Client: An isoleucine sits midway along a strand of my target, the catalytic subunit of a LigB-family aromatic ring-opening dioxygenase, and a 92-residue minibinder is modelled against it.

The target: MKVLAPNENVPIVQLSLDVGMDPAVHLQVGRLLAPLRREGVLIIGSGFSYHNFAIRDARAAPISQHFDAWLQHVLVESEPAERTELLIRWEDAPYARDAHAREDHLIPLMVAVGAAEDEPGACVYHETAFMRFVTASSFRFGSPLSGAAV

The starting binder: SSDDYPIDQKIAELIALIFLKALIDAGLFPEDAYVSAVGYEPDGDDVFITALMKWGDQKALILIMMSKRDAHEFLSEYSDEELEELRKKYLH

Co-folded model of the target and the binder:
Amino acid sequence: MKVLAPNENVPIVQLSLDVGMDPAVHLQVGRLLAPLRREGVLIIGSGFSYHNFAIRDARAAPISQHFDAWLQHVLVESEPAERTELLIRWEDAPYARDAHAREDHLIPLMVAVGAAEDEPGACVYHETAFMRFVTASSFRFGSPLSGAAV
Amino acid sequence: SSDDYPIDQKIAELIALIFLKALIDAGLFPEDAYVSAVGYEPDGDDVFITALMKWGDQKALILIMMSKRDAHEFLSEYSDEELEELRKKYLH
Repeated sequence: MKVLAPNENVPIVQLSLDVGMDPAVHLQVGRLLAPLRREGVLIIGSGFSYHNFAIRDARAAPISQHFDAWLQHVLVESEPAERTELLIRWEDAPYARDAHAREDHLIPLMVAVGAAEDEPGACVYHETAFMRFVTASSFRFGSPLSGAAV
Repeated sequence: SSDDYPIDQKIAELIALIFLKALIDAGLFPEDAYVSAVGYEPDGDDVFITALMKWGDQKALILIMMSKRDAHEFLSEYSDEELEELRKKYLH
């Protein structure tokens, strides 16, 4: 297992991922990144709400919209402890396997949550026409972006 | 399938640059944000990409997982000229 040691002049060391599909393992990987949060590094998990590209037409819109709404509920609206439990059981979400054939697609979100398990989540990017039909979101956990938008 | 869509450092960098541009265009990152470092880990048909993005004193670590096929299709939406312009402007 390699640990990222980002400093100003050192390239990011590539994360060694366990090829298993267990969400709990990826939450643990995130916990190894938690020290970066304490150094003021913002961690953003980019989640495509839809990874079933066998369906590349308008049918992807409602599937991705419903799964994205579930992610918004879980990652932004739920209390952190409940968020972790719901993510472990992501297959119970509406249209989960229609949107994602493999749980590996959720690894960025699992890692980001694990790095900030007790901190609130916020949606920082939301697009409803990504690649024309797909709703896609990215989420931040922890402190708001400094200087954003006021 | 993974043999049909190889991932290398250049492809991983281009994906990160497109994500940065999207974040800037959405008003979430300032126009002077840039990509400082990119790593990637292939895993079967998928790739996990990590990108360090910076502006001022701020750092953000961007975590992306996508299929290798999707990475190539995502890049196919851009001309070579557009991709080179992104590299020149945003990859430091």

Consultant: That is target Ile44, whose strand pairs with the binder's third strand. Every structure and outcome here is predicted, with no binding measured. Each round mutates the best binder so far, the parent.

Client: What about Phe48 to Met with Met65 to Glu?

Consultant: Binder Phe48 rests against target Leu15, Leu17, Ile107 and Pro108, and Met65 against target Asp104, His105 and Pro108. The pair scores below the parent, with no reliable placement. Losing the ring or putting an acid near Asp104 could be responsible.

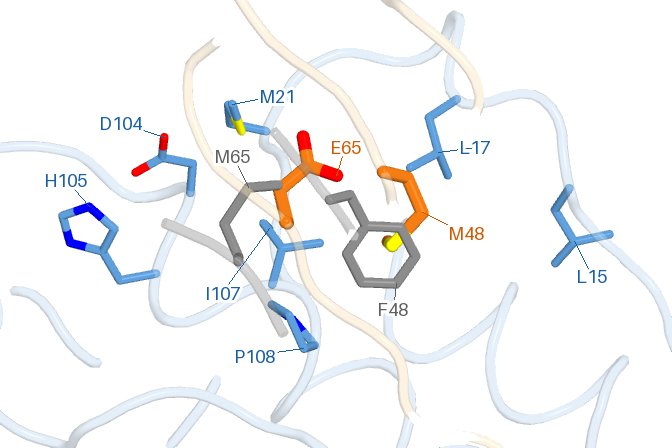
Phe48 to Met and Met65 to Glu (old side chains gray, new orange), with target Leu15, Asp104 and Pro108 in blue. Each close-up shows one of several predicted models, with close polar atoms joined by dashes; the text follows the consensus of the predictions, so the two can differ.

Client: Leu61 and Ile64, both to Arg?

Consultant: Leu61 touches target Leu4 and pairs its backbone with target Leu42 and Ile44; Ile64 grazes target Ser46 and Pro108. Predicted affinity is lower and the pose uncertain. These largely nonpolar surroundings probably disfavor charge.

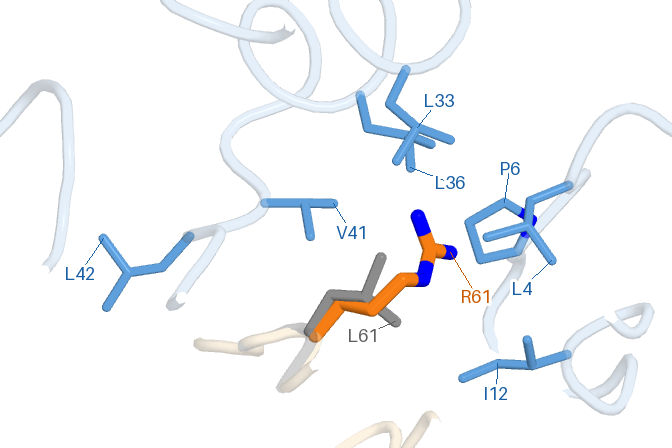
Leu61 to Arg, overlaid on the parent's pose, near target Leu4 and Leu42.

Client: Phe48 to Asp alone?

Consultant: Replacing the ring beside target Leu15 and Leu17 is predicted to weaken binding. No dependable pose emerges, plausibly because burying a carboxylate is costly.

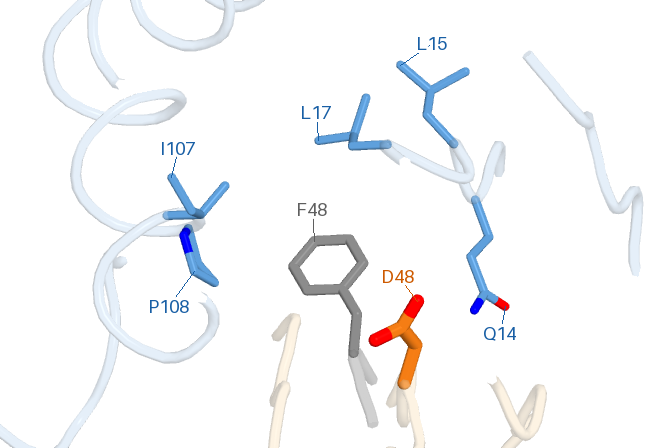
Phe48 to Asp among target Leu15, Leu17 and Ile107.

Client: Ile62 to Lys with Arg69 to Asn?

Consultant: Ile62 lies on target Ile44, while Arg69 has no steady partner. Predicted affinity is about unchanged. Lys62 keeps that contact and hydrogen-bonds to target Ser46 and Ser138, and Asn69 brushes target Phe53. Contacts lost elsewhere may offset this.

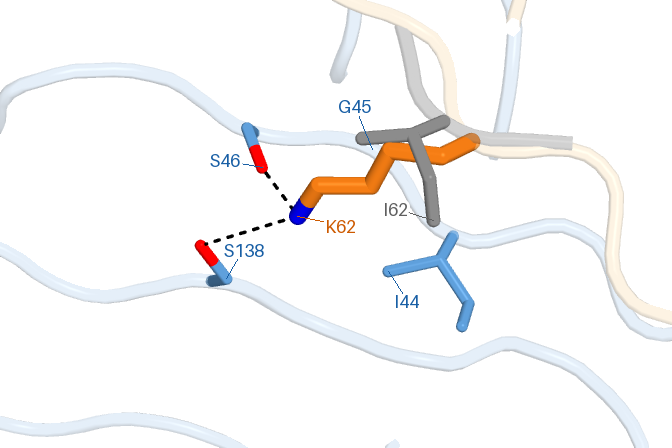
Ile62 to Lys beside target Ile44, Ser46 and Ser138.

Client: Ala60 to Leu plus Asp70 to Asn?

Consultant: They touch target Leu42 and Phe53, respectively. The combination is expected to hurt. Without a trustworthy pose, the cause is unclear.

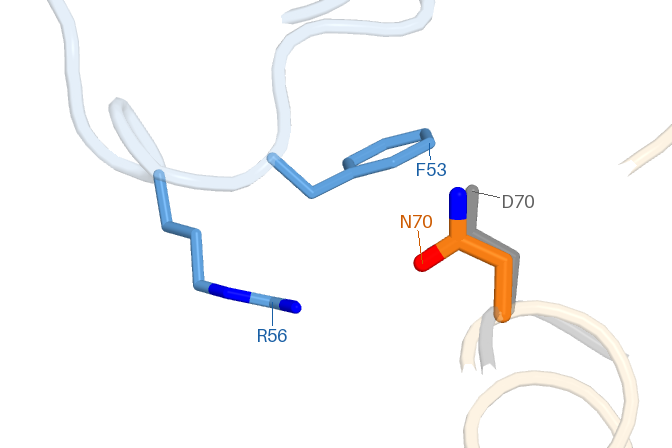
Asp70 to Asn, overlaid on the parent's pose, near target Phe53 and Arg56.

Client: How about Ala22 to Lys and Leu52 to Val?

Consultant: Ala22, in the first helix, meets target Tyr125; Leu52, in the second strand, meets target Ile12. This scores above the parent and replaces it. Both contacts persist, and binder Trp55 and Gln58 take over from Ala60 against target Leu42. That repacking may help, but neither mutation can be credited alone.

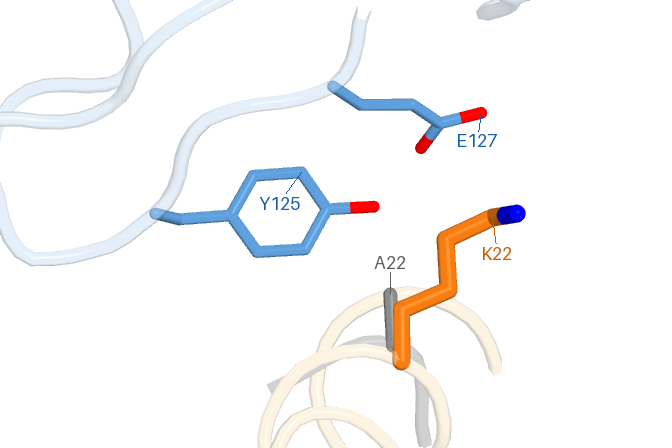
Ala22 to Lys beside target Tyr125 and Glu127.

Client: Phe48 to Tyr with Ala60 to Ser?

Consultant: Phe48 occupies its nonpolar patch, and Ala60 now only skims target Val41, Leu42 and Ile44. Predicted affinity is far lower, with no settled pose. Either new hydroxyl might be buried without a partner.

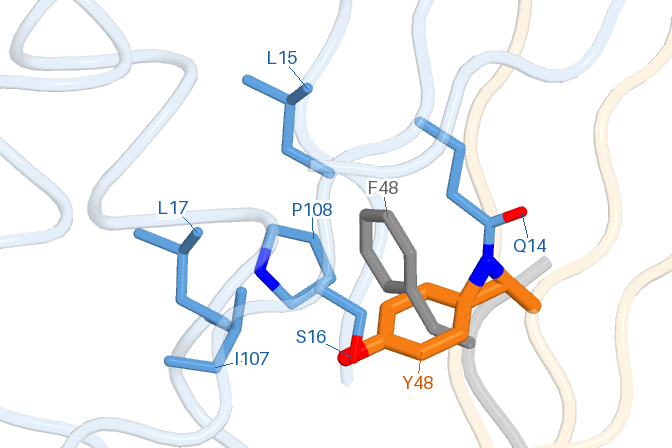
Phe48 to Tyr among target Leu15, Leu17 and Pro108.

Client: Thr50 to Tyr and Leu63 to Val?

Consultant: Thr50 grazes target Leu15. Leu63 pairs with the target strand and reaches target Pro108, Val111 and Ala112. The variant scores far below the parent and cannot be placed reliably. Valine may fall short, or tyrosine may crowd the interface.

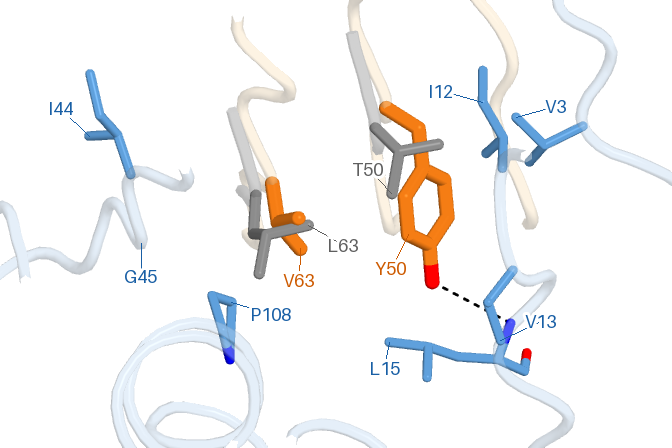
Thr50 to Tyr and Leu63 to Val near target Leu15, Ile44 and Pro108.

Client: And Phe48 to Met by itself?

Consultant: Giving up the ring against target Leu15, Leu17, Ile107 and Pro108 is expected to hurt greatly, and the pose is unresolved. Methionine is also nonpolar, so shape probably matters here.

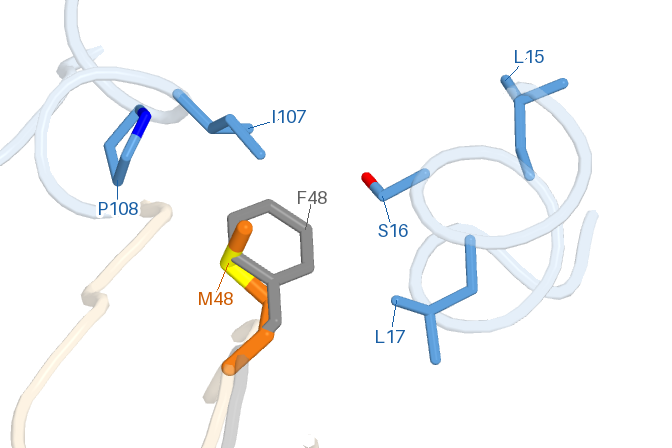
Phe48 to Met among target Leu15, Leu17 and Ile107.

Client: Glu41 to Ser with Thr50 to Tyr?

Consultant: Glu41 leans on target Ser16, and Thr50 hardly reaches target Leu15. This scores about level with the parent. Ser41 hydrogen-bonds to Leu15's backbone, while Tyr50 lies along target Ile12, Val13 and Gln14. Tyrosine seems tolerated, pointing to Val63 as the earlier problem.

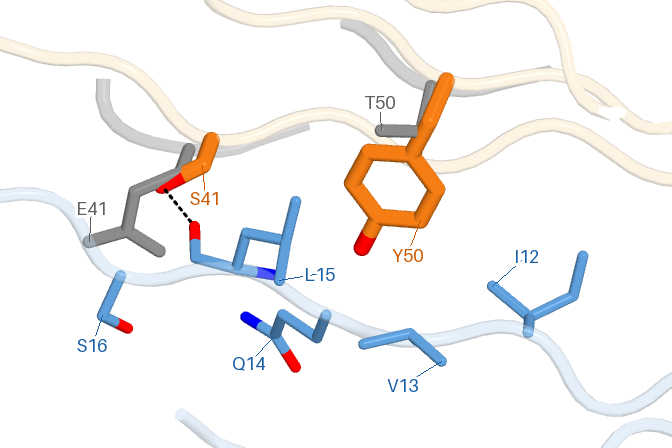
Glu41 to Ser and Thr50 to Tyr along target Ile12 through Ser16.

Client: Phe19 to Met and Lys59 to His?

Consultant: Phe19 touches target Ser46; Lys59 rests on target Val41 and pairs with target Leu42's backbone. The change is predicted to weaken binding sharply. No credible pose remains to show why.

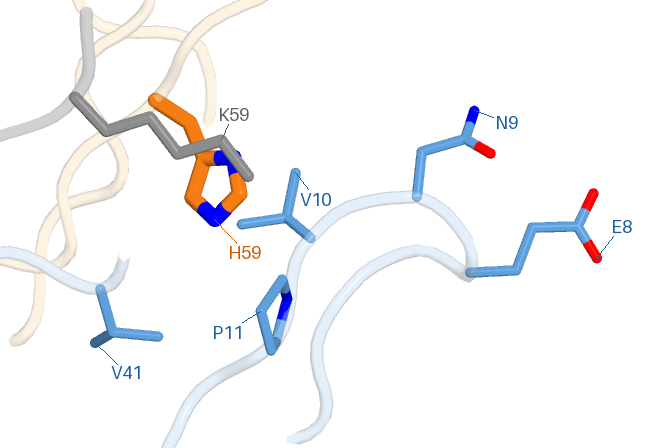
Lys59 to His near target Glu8 and Val41.

Client: What does Leu28 to Ala do?

Consultant: This loop leucine contacts target Val124 and Tyr125. Predicted affinity is far higher, making this the parent. Ala28 keeps the Val124 contact, while binder Lys22 and Asp46 gain hydrogen bonds to target Tyr125 and His105, respectively. Removing leucine may let its neighbors settle better.

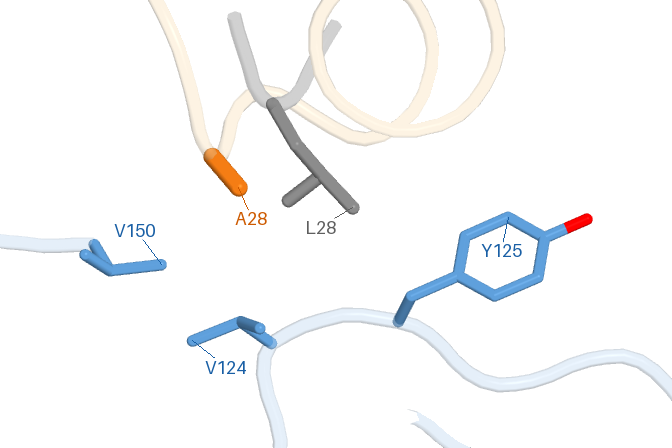
Leu28 to Ala beside target Val124 and Tyr125.

Client: Leu61 to Asp?

Consultant: Leu61 pairs with the target strand and now touches target Ile43. The mutation is expected to hurt badly, leaving no convincing pose. As with arginine, charge probably suits this greasy spot poorly.

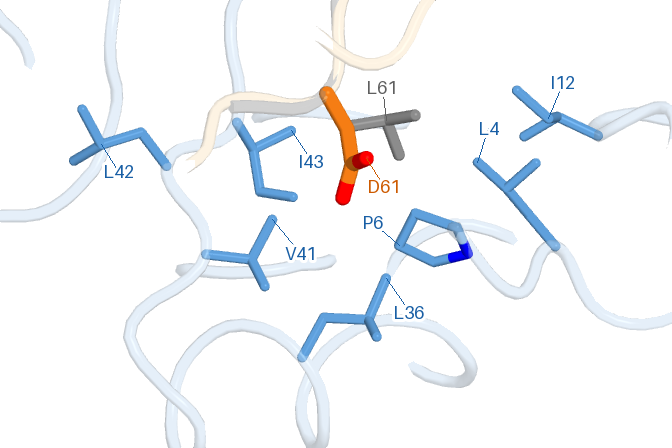
Leu61 to Asp, overlaid on the parent's pose, near target Leu42 and Ile43.

Client: Asp46 to Ser with Val52 to Leu?

Consultant: Asp46 bonds to target His105 but sits near the like charge of target Asp104; Val52 touches target Pro6. Predicted affinity holds about steady. Ser46 only brushes Asp104 and His105, and Leu52 skims target Ile12. Less repulsion may balance the lost bond.

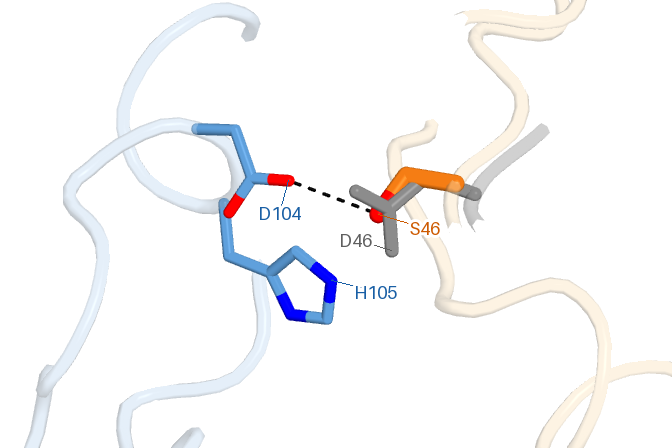
Asp46 to Ser beside target Asp104 and His105.

Client: Ala28 to Met and Ile64 to Phe?

Consultant: Ala28 meets target Val124, and Ile64 the target's own Phe48. The pair scores about the same as the parent. Met28 keeps its contact, while Phe64 grazes target Ser46 and Pro108. Since methionine fits, leucine's drawback may be its branching rather than its size.

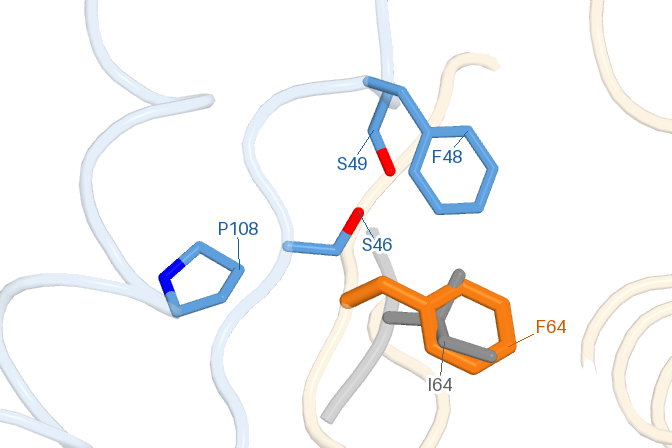
Ile64 to Phe near target Ser46, Phe48 and Pro108.

Client: Phe19 to Leu plus Asp46 to Pro?

Consultant: Phe19 now rests on target Phe48, and Asp46 bonds to target His105. Little change in binding is expected. Leu19 skims target Ser46 and Ser138; Pro46 lies against target Asp104 and His105, perhaps substituting packing for the bond.

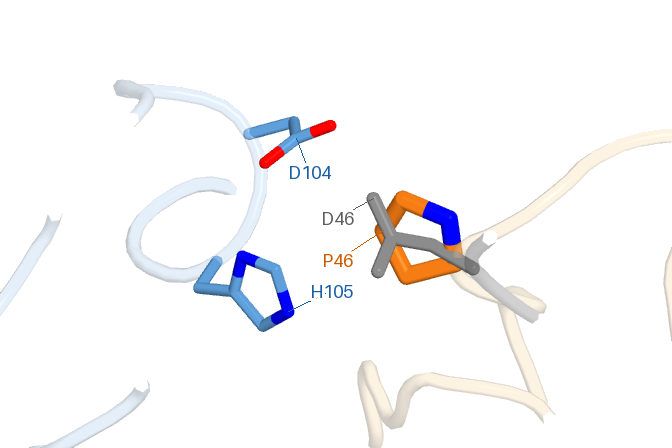
Asp46 to Pro beside target Asp104 and His105.

Client: Val52 to Leu with Ile62 to Trp?

Consultant: They contact target Pro6 and Ile44, respectively. Together the mutations are predicted to strengthen binding, and both carry forward. Trp62 covers Ile44 and hydrogen-bonds to target Ser46, while Leu52 just reaches target Glu8. Tryptophan's broad ring and donor nitrogen make it the likelier contributor, though it is never isolated.

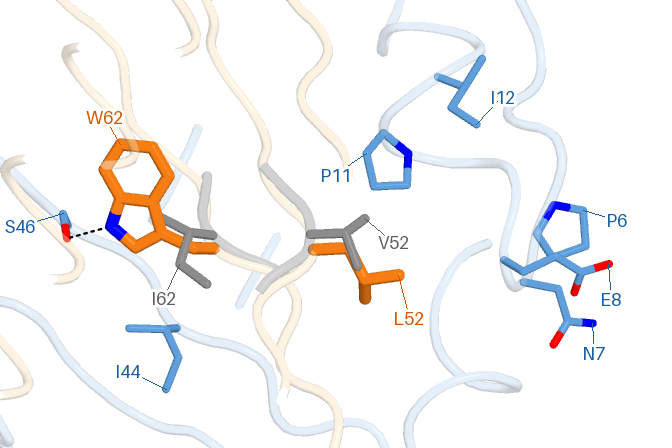
Val52 to Leu and Ile62 to Trp near target Glu8, Ile44 and Ser46.

Client: Asp46 to Asn and Leu52 to Trp?

Consultant: Asp46 now has a salt bridge to target Arg102 besides its bond to target His105; Leu52 grazes target Glu8. Predicted affinity is similar, so the parent stays. Asn46 bonds to target Asp104 and His105, and Trp52 meets target Pro6, Glu8, Leu36 and Val41. Why the added contacts bring no gain is unclear.

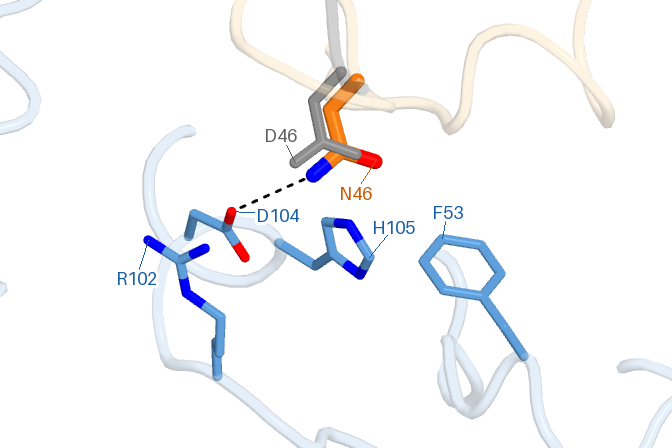
Asp46 to Asn near target Arg102, Asp104 and His105.

Client: Which design is best overall?

Consultant: The one carrying Ala22 to Lys, Leu28 to Ala and Ile62 to Trp, with Leu52 restored. It scores far above the start, with a confidently modelled interface.

Its sequence: SSDDYPIDQKIAELIALIFLKKLIDAGAFPEDAYVSAVGYEPDGDDVFITALMKWGDQKALWLIMMSKRDAHEFLSEYSDEELEELRKKYLH

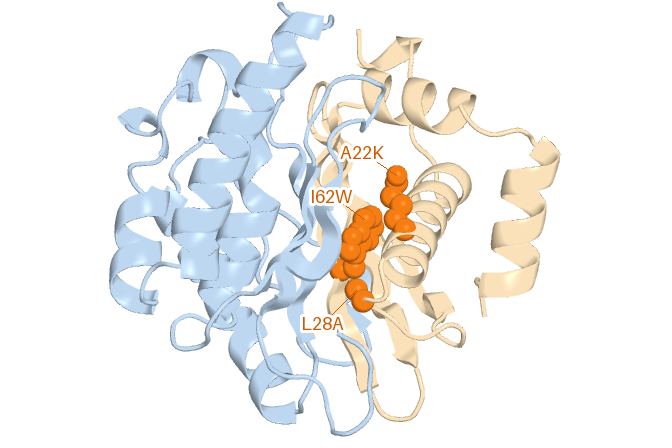
The final complex, target pale blue and binder pale orange, with side chains that differ from the start as orange spheres.

Client: So what does this target want?

Consultant: The predictions favor backbone pairing of binder Lys59, Leu61 and Leu63 with target Leu42, Ile44 and Ser46, supported by nonpolar side chains: leucine at binder positions 61 and 63, and phenylalanine at 48 against target Leu15, Leu17 and Pro108. They favor alanine over leucine at binder position 28. On evidence from paired mutations, they also favor binder Trp62 over target Ile44, and binder Lys22, which bonds to target Tyr125 and forms a salt bridge with target Glu127.

Binder positions 46 and 52 appear permissive. The predictions argue against charge at 48 or 61, against even methionine at 48, and probably against shortening Leu63.